# Fitting a nanobody to GTP cyclohydrolase-2

The target, bacterial GTP cyclohydrolase-2: MSSVKLTGSARLPTAWGDFTIYGFAEAPDKEHVALVMGQPDQAEAPLVRVHSECLTGDALFSQRCDCGPQLEAAMQRIGEAGTGVIIYLRQEGRGIGLLNKIRAYGLQDREGADTVEANEALGFAPDARDYGVAADMLRILGVLSFRLLTNNPEKVAGLEQAGLQVLARLPILAGRNPHNHAYLETKAAKFGHQLKAE

The starting nanobody: QVQLVESGGGSVQPGGSLRLSCVVSGYIFGIDIMGWFRQVPGKGLEWVSGIEKYGGYTYYADSVKGRFTISQDNAKNTVYLQMNSLKPEDTAMYYCAAFQIDEDPSKDKDYWGKGTQVTVSS

Predicted structure:
């Protein structure tokens, strides 16, 4: 049985091209979306990004994480390819919620909090339930075999355990744009310092 | 252990061409990106070009776009940089690099070659 139901779709024009946004209901008050470009159900190896909501990064431009820049890079990559899917899971903090995430950040700021204590409050461990929902959304969209945009091999394993075929894991580089790539610039700076120290 | 060996550097006149090669040996599983970087005398190191090992997606710095082409031959574990329309500003030590990317960038594994000199002068 599917864990989600498709509830509707609409056009979503963006700076990276025209997507279609699809709404999915997991429960009456638990909703997710997928951004679809082109016809990924007809492509041999479409690009897929599975992205968990990070309000502070995605909408509020936090520099405390790479979530927003990674979402932008995924949208840009799919726009350049002309076809692909972004699965956007509204599971802030893997279900601990935005407010608890903020409390955990505050502990880190005020107390130099134990990394273990703060991380437990943020819910960083992978969760098979998250991949099950994403897998059901992809099945409804007809996207069963794909290339996954992620730097985390556990997402590959999770989607394969959910019965999908991940043909390749492709990296996602934060800060990607036509003029520079922040990831590559950081590597240049780090190595440049090593060369000077020698 | 991953090793990178560059070759193909040398001296050319402005407008000339060179092709750099980078042979990768050792444990290559997990390498996500290969790339070229350069050290211009009196300046910091800068990235030049990159290629994703799987799928072949390419990256170029603005200063070389349209003149340089990165490619790979996976059967030979080799990455190439074709440099056309060379300018004196392209004079640098060119380094090949390989990156194994982690979700936490501080845990990436970075591999660098020893470099090959390119000199563009009349």
């Amino acid at each position: 049985m599917s864990s989600v139901k498709l509830t509707g779709s609409a056009r979503l024009p963006t700076a990276w091209g025209d997507f279609t946004i699809y709404g999915f209901a997991e429960a009456p008050d638990k909703e997710h979306v997928a951004l679809v470009m082109g016809q990924p159900d007809q492509a041999e190896a479409p690009l897929v990004r599975v992205h968990s909501e990070c309000l502070t990064g995605d909408a509020l431009f936090s520099q405390r994480c790479d979530c927003g820049p990674q979402l932008e890079a995924a949208m840009q990559r799919i726009g350049e390819a002309g076809t692909g899917v972004i699965i956007y899971l509204r599971q802030e903090g893997r279900g601990i919620g935005l407010l608890n995430k903020i409390r955990a950040y505050g502990l880190q700021d005020r107390e130099g909090a134990d990394t273990v204590e703060a991380n437990e409050a943020l819910g960083f461990a992978p969760d098979a339930r998250d991949y099950g929902v994403a897998a059901d959304m992809l099945r409804i969209l007809g996207v069963l075999s794909f290339r996954l945009l992620t730097n985390n091999p556990e997402k590959v394993a999770g989607l394969e355990q959910a019965g999908l075929q991940v043909l390749a894991r492709l990296p996602i580089l934060a800060g990607r744009n036509p003029h520079n790539h922040a990831y590559l610039e950081t590597k240049a700076a780090k190595f440049g310092h090593q060369l000077k120290a020698e | 252990q991953v090793q990178l060996v560059e070759s193909g550097g040398g001296s050319v006149q402005p407008g000339g061409s060179l092709r750099l090669s980078c042979v990768v040996s050792g444990y290559i599983f997990g390498i996500d990106i290969m790339g070229w970087f350069r050290q211009v005398p009196g300046k910091g190191l800068e990235w030049v070009s990159g290629i994703e090992k799987y799928g072949g997606y390419t990256y170029y710095a603005d200063s070389v776009k349209g003149r340089f082409t990165i490619s790979q031959d996976n059967a030979k574990n080799t990455v190439y940089l074709q440099m056309n329309s060379l300018k004196p500003e392209d004079t640098a030590m060119y380094y090949c690099a390989a990156f194994q990317i982690d979700e936490d960038p501080s845990k990436d594994k970075d591999y660098w070659g020893k470099g090959t000199q390119v000199t563009v002068s009349s």

The site runs from target helix residues R77 and E80, past R169 and a nonpolar patch at P171 and L173, to a helix bearing Y183, K187 and F191. The binder's CDR1 and CDR2 loops cover the first parts, while its framework lies against the K187 helix. CDR3 reaches both that helix and the target loop at N151 and N152.

Every complex here is a model, and every binding outcome a prediction rather than a measurement. Numbering is sequential along each chain, not an antibody scheme. Each round changes the parent sequence, meaning the best binder so far.

## The nonpolar patch and the CDR3 contacts

Q: In round 1, is I33→L + Y57→K + I101→F + D108→S predicted to strengthen or weaken binding?

A: To weaken it greatly. The model cannot place the variant reliably. In the parent, binder I33 and I101 rest on target P171, binder Y57 lies against target R77, and binder D108 pairs with target K187. Putting lysine near arginine and removing a salt bridge could both hurt, but the effects cannot be separated.

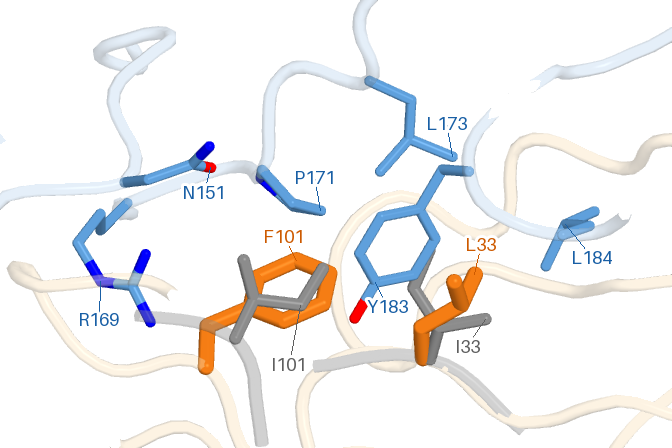
I101→F + I33→L overlaid on the parent pose near target P171, L173 and Y183, with old side chains gray, new ones orange and target residues blue. Here and below, any dashes link polar atoms that lie close in one sampled model; the text goes by what most predictions agree on, which may be fewer bonds.

Q: Which label fits the prediction for Y54→L + F99→L: beneficial, detrimental or neutral?

A: Beneficial, and this becomes the parent sequence. Binder Y54 only grazes target L170, and leucine brushes A168 and R169 as well. Binder position 99 trades packing on target K187 for a faint touch on L184, and binder W112 also leaves K187. These contacts do not explain the gain.

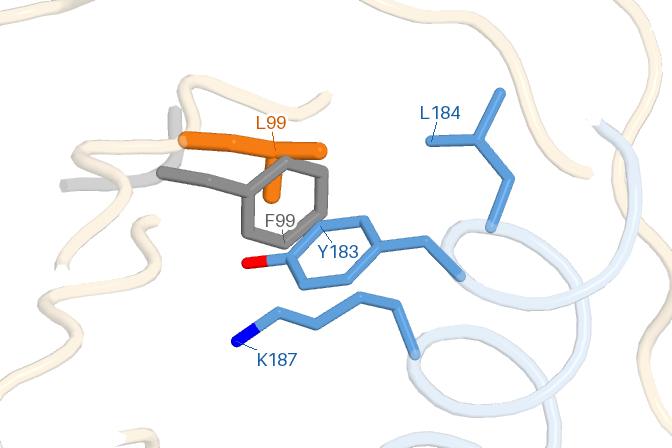
F99→L beside target Y183, L184 and K187.

Q: Does Y59→S + I101→L give better predicted affinity than the parent has?

A: No, far poorer, with no dependable pose. The parent's Y59 covers target L173 and L184, and its I101 sits against target N151 and Y183. Serine gives up a broad aromatic surface and leucine branches differently from isoleucine, so either may spoil the fit.

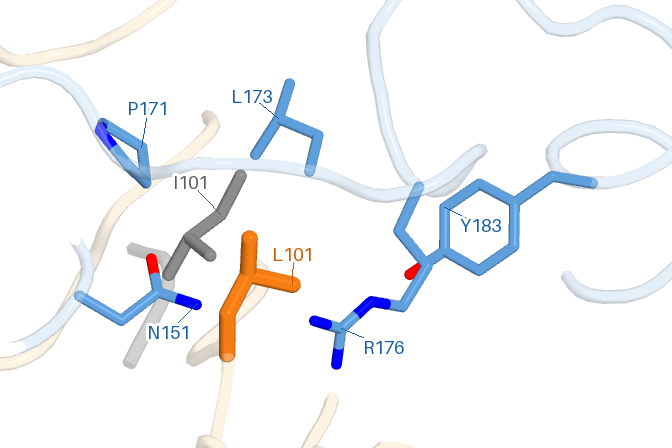
I101→L among target N151, P171, L173 and Y183.

Q: Is I33→T + E103→I + D108→Q + D110→Q expected to bind less well than the parent?

A: Yes, much less well, and its placement is uncertain. Three CDR3 acids disappear: E103, which pairs here with target R94, and D108 and D110, which both pair with target K187. Lost charge pairing is a plausible cause, though threonine also brings a polar group to the nonpolar patch.

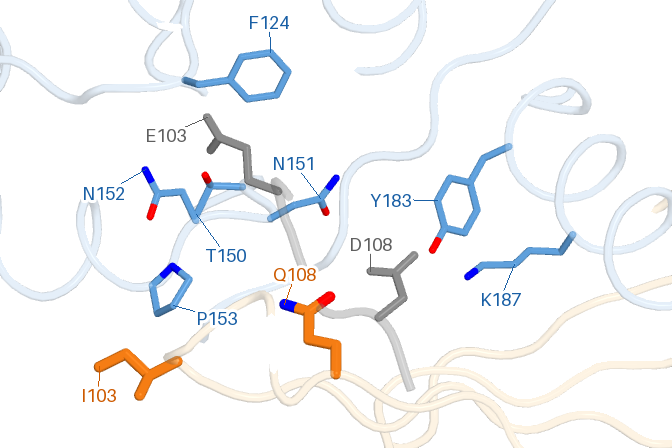
E103→I + D108→Q overlaid on the parent pose near target N151, N152, Y183 and K187.

Q: Is I33→L + D102→N a predicted upgrade for binding?

A: Yes, an upgrade, and both changes carry forward. Binder residue 33 shifts from target P171 and L173 to L184. Where binder D102 only skims target N151, N102 makes a backbone hydrogen bond with target Y183. Hydrogen bonds also appear from binder Y59 to target R77 and from binder Q100 to target K187, suggesting a wider resettling that either change could drive.

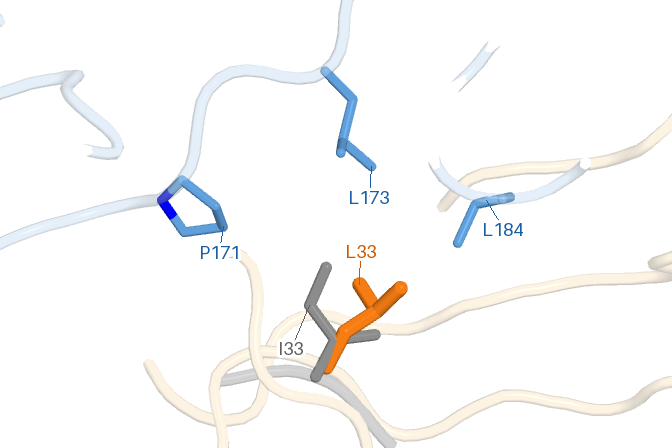
I33→L beside target P171, L173 and L184.

## Around target R77 and R169

Q: In round 6, is D32→W + E52→R + Y59→I + N102→D predicted to strengthen or weaken binding?

A: To weaken it sharply, leaving no trustworthy pose. Binder D32 and E52 form salt bridges with target R169 and R77, respectively. The variant removes both acids and puts a positive charge near R77, which probably repels it. The new hydrogen bonds at binder positions 59 and 102 are also at risk.

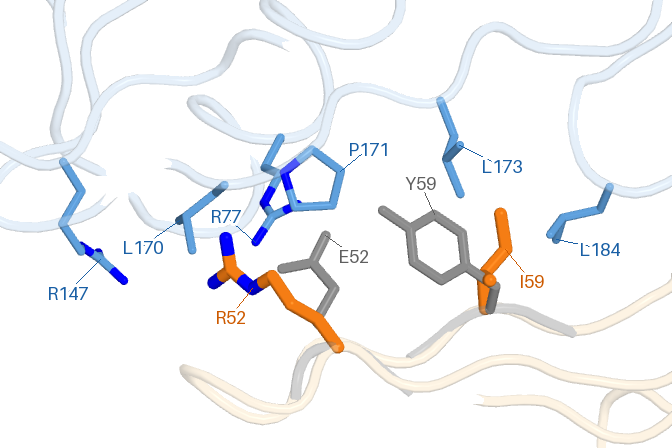
E52→R + Y59→I overlaid on the parent pose near target R77, P171 and L173.

Q: Is D32→E + Y57→F + L99→P + P105→F computed to be beneficial, detrimental or neutral?

A: Strongly detrimental, and no clear binding mode emerges. Phenylalanine lacks the hydroxyl that binder Y57 can offer target E80, and glutamate lengthens the acid facing target R169. Adding a proline beside target K187 while removing one beside Y183 may also reshape CDR3.

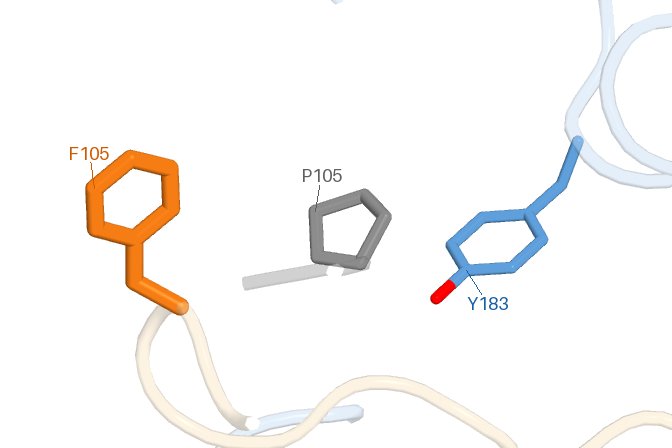
P105→F overlaid on the parent pose beside target Y183.

## CDR3 between target N151 and K187

Q: Does Q100→D + E103→R improve on the parent's predicted affinity?

A: No, it comes out poorer. Both positions keep their backbone hydrogen bonds, to target K187 and N151 respectively. However, binder R103 loses the hydrogen bond to target N152 and sits near target R94, so repulsion between like charges is a reasonable suspect.

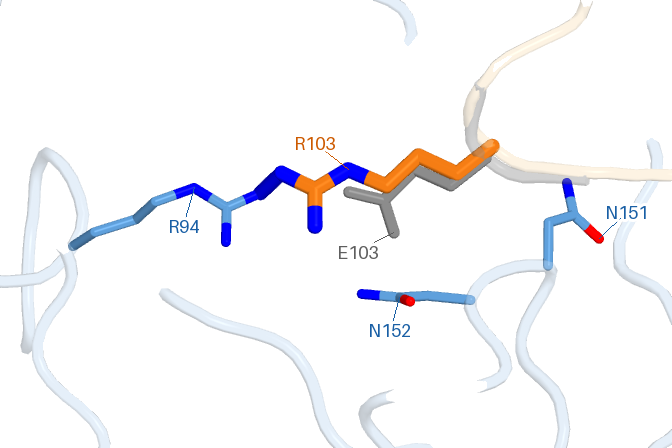
E103→R beside target R94, N151 and N152.

Q: Is N102→E + D110→P modelled to bind less well than the parent?

A: Yes, less well. Binder P110 packs against target F191 but gives up the salt bridge to K187. Binder E102 loses the backbone bond with target Y183, and binder L99 and Q100 let go of target K187. The hold on this helix appears to loosen.

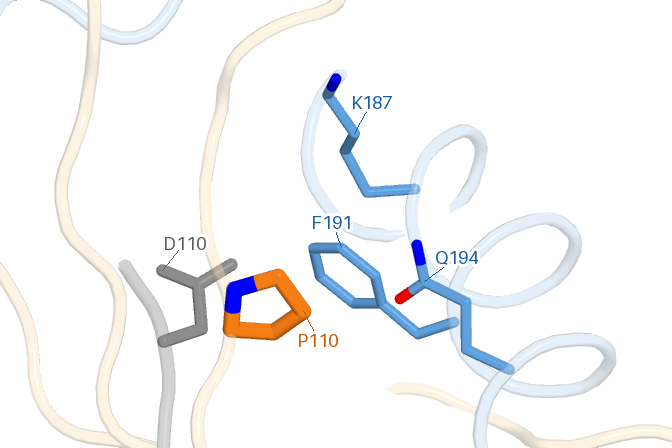
D110→P beside target K187, F191 and Q194.

Q: In round 10, is Y57→F + D110→R a predicted upgrade?

A: No, a large downgrade, without a reliable pose. The parent's Y57 hydrogen-bonds to target E80, and its D110 pairs with target K187. Removing the hydroxyl and reversing the charge probably damages two separate parts of the interface.

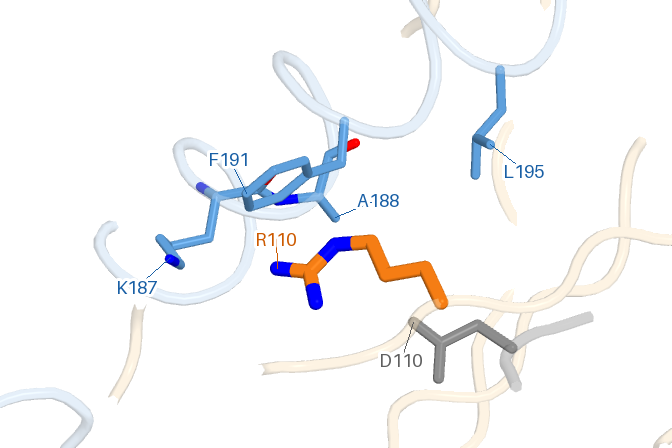
D110→R near target K187, A188 and F191.

## Across the CDR2 and CDR3 footprint

Q: Is Y57→S + I101→V predicted to strengthen or weaken binding?

A: To weaken it severely, and the complex is poorly defined. Binder Y57 spans target R77 and E80, while binder I101 nestles among target P171, L173 and Y183. Both replacements are smaller and may leave those surfaces uncovered.

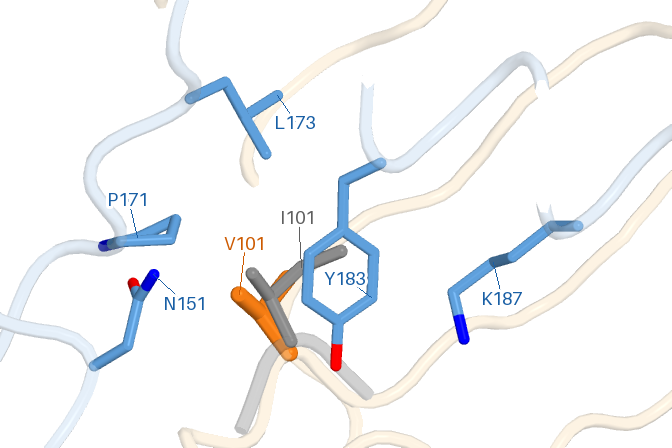
I101→V overlaid on the parent pose near target P171, L173 and Y183.

Q: Beneficial, detrimental or neutral: what is the prediction for D32→M + E52→Q + Y57→N + L99→H?

A: Highly detrimental, with no convincing placement. The binder's partners for target R169 and R77 become neutral, its ring beside target E80 goes, and histidine replaces the leucine against target K187. Lost salt bridges may contribute, as in round 6.

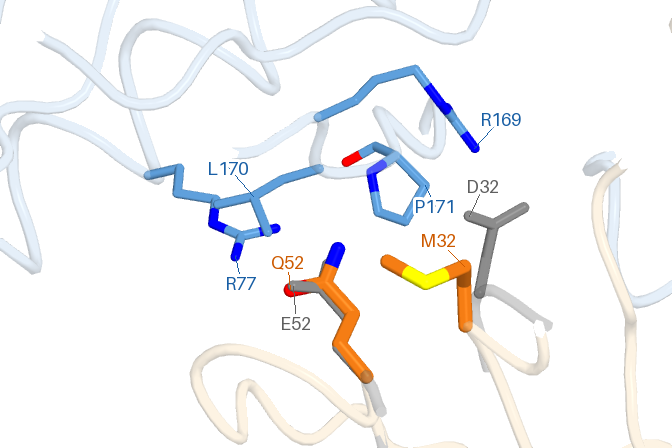
E52→Q + D32→M overlaid on the parent pose near target R77, R169 and P171.

Q: Does L54→P + D108→T give better computed affinity than the parent has?

A: No, poorer. Binder P54 still rests on target L170. Binder T108 hydrogen-bonds to target K187, whereas aspartate makes a salt bridge there and a hydrogen bond to Y183. The missing charge may matter, although proline could also strain CDR2.

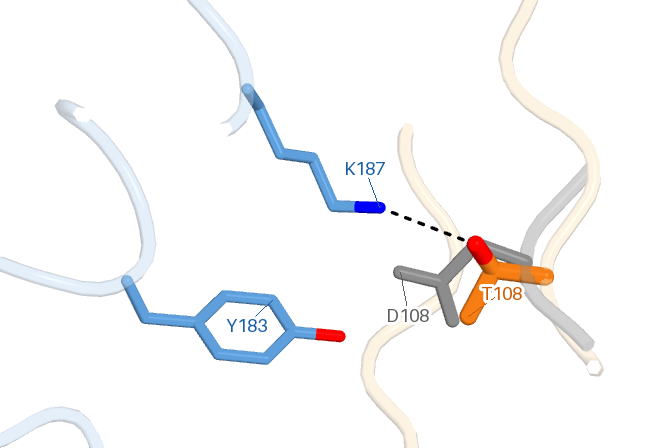
D108→T beside target Y183 and K187.

Q: Is I101→Q + N102→H expected to bind less well than the parent?

A: Yes, far less well, and the model finds no firm pose. Glutamine brings a polar amide to the largely nonpolar surface of target P171, L173 and Y183, a likely mismatch. Histidine may also disturb the backbone bond between binder position 102 and target Y183.

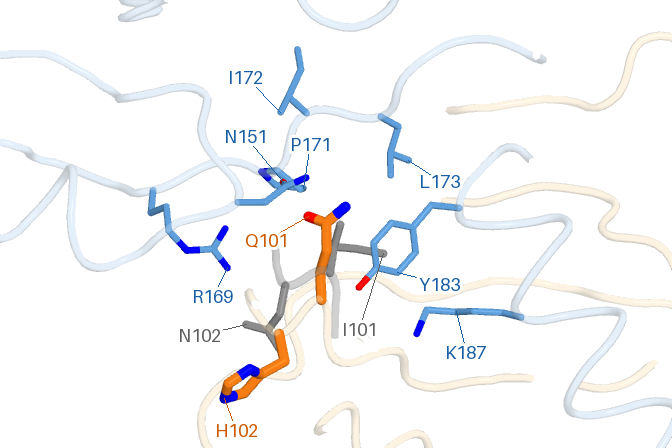
I101→Q + N102→H overlaid on the parent pose near target N151, P171 and Y183.

Q: Is Y57→D + I101→M a predicted upgrade over the parent?

A: No, a steep downgrade, with its position on the target unresolved. Aspartate removes the binder's ring and puts a negative charge near target E80. Methionine stays nonpolar, but its flexible chain may not reproduce isoleucine's fit against target P171 and Y183.

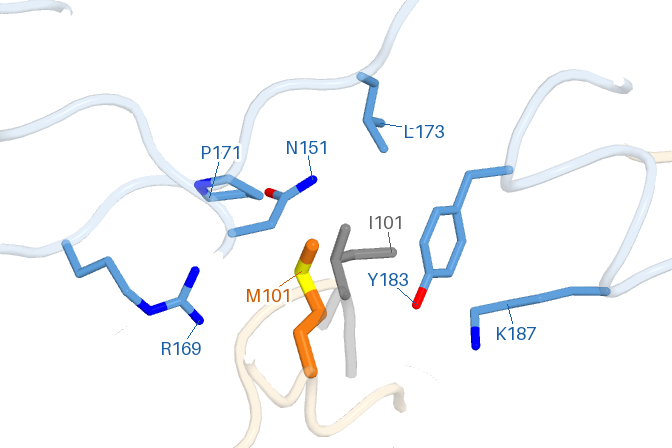
I101→M overlaid on the parent pose near target P171, L173 and Y183.

Q: Is L99→F + Q100→E + E103→D + D108→E predicted to strengthen or weaken binding?

A: To strengthen it, and the variant becomes the parent sequence. The shorter binder D103 hydrogen-bonds to target Q70 and N151, leaving N152. Binder E108 keeps the salt bridge to target K187, and the restored binder F99 packs against that lysine as leucine does, now joined by binder F37 and W112. Binder E100 has no steady contact, and hydrogen bonds to target Y183 and R77 are lost. Closer packing around the lysine may outweigh those losses, but no change is tested alone.

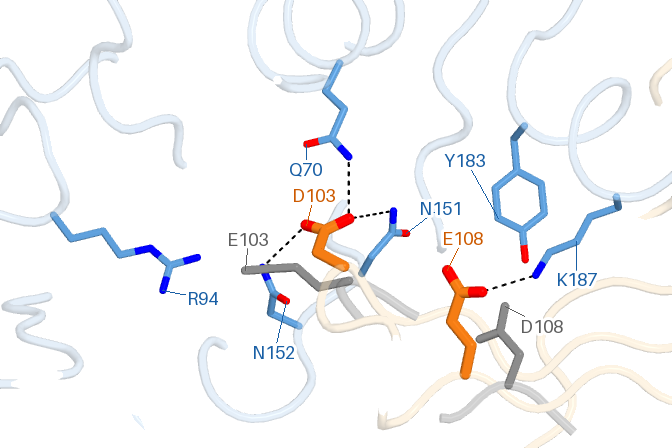
E103→D + D108→E among target Q70, N151, Y183 and K187.

## The whole interface

The best design carries I33→L + Y54→L + Q100→E + D102→N + E103→D + D108→E and is predicted to bind far better than the start, with a confidently modelled interface.

Its sequence: QVQLVESGGGSVQPGGSLRLSCVVSGYIFGIDLMGWFRQVPGKGLEWVSGIEKLGGYTYYADSVKGRFTISQDNAKNTVYLQMNSLKPEDTAMYYCAAFEINDDPSKEKDYWGKGTQVTVSS

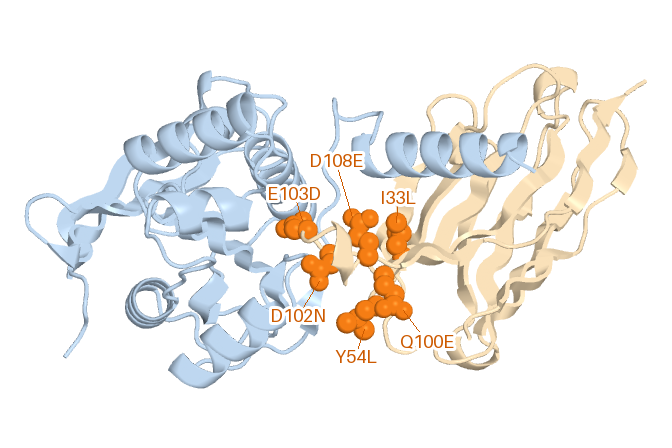
The final complex, with the target pale blue, the binder pale orange and side chains that differ from the start as orange spheres.

The predictions favor acids facing the target's positive residues: binder D32 at target R169, binder E52 at target R77, and binder E108 and D110 at target K187. They also favor an acid at binder 103, beside target N151. Swapping one acid for the other is compatible with a gain at positions 103 and 108, although D32→E appears only in a losing design.

For packing, they favor binder Y57 against target R77 and E80, binder Y59 over target L173, and binder I101 between target P171 and Y183. Every variant replacing one of these fares far worse, though always alongside other changes. Leucines at binder 33 and 54 and asparagine at 102 accompany gains. The framework's F37, L45, W47, Y95 and W112, never varied, supply a broad nonpolar face along the target's K187 helix.

On this evidence, the changes to avoid are neutralizing or reversing the paired acids, replacing the two tyrosines or I101 even with close relatives, and adding prolines to the contacting loops.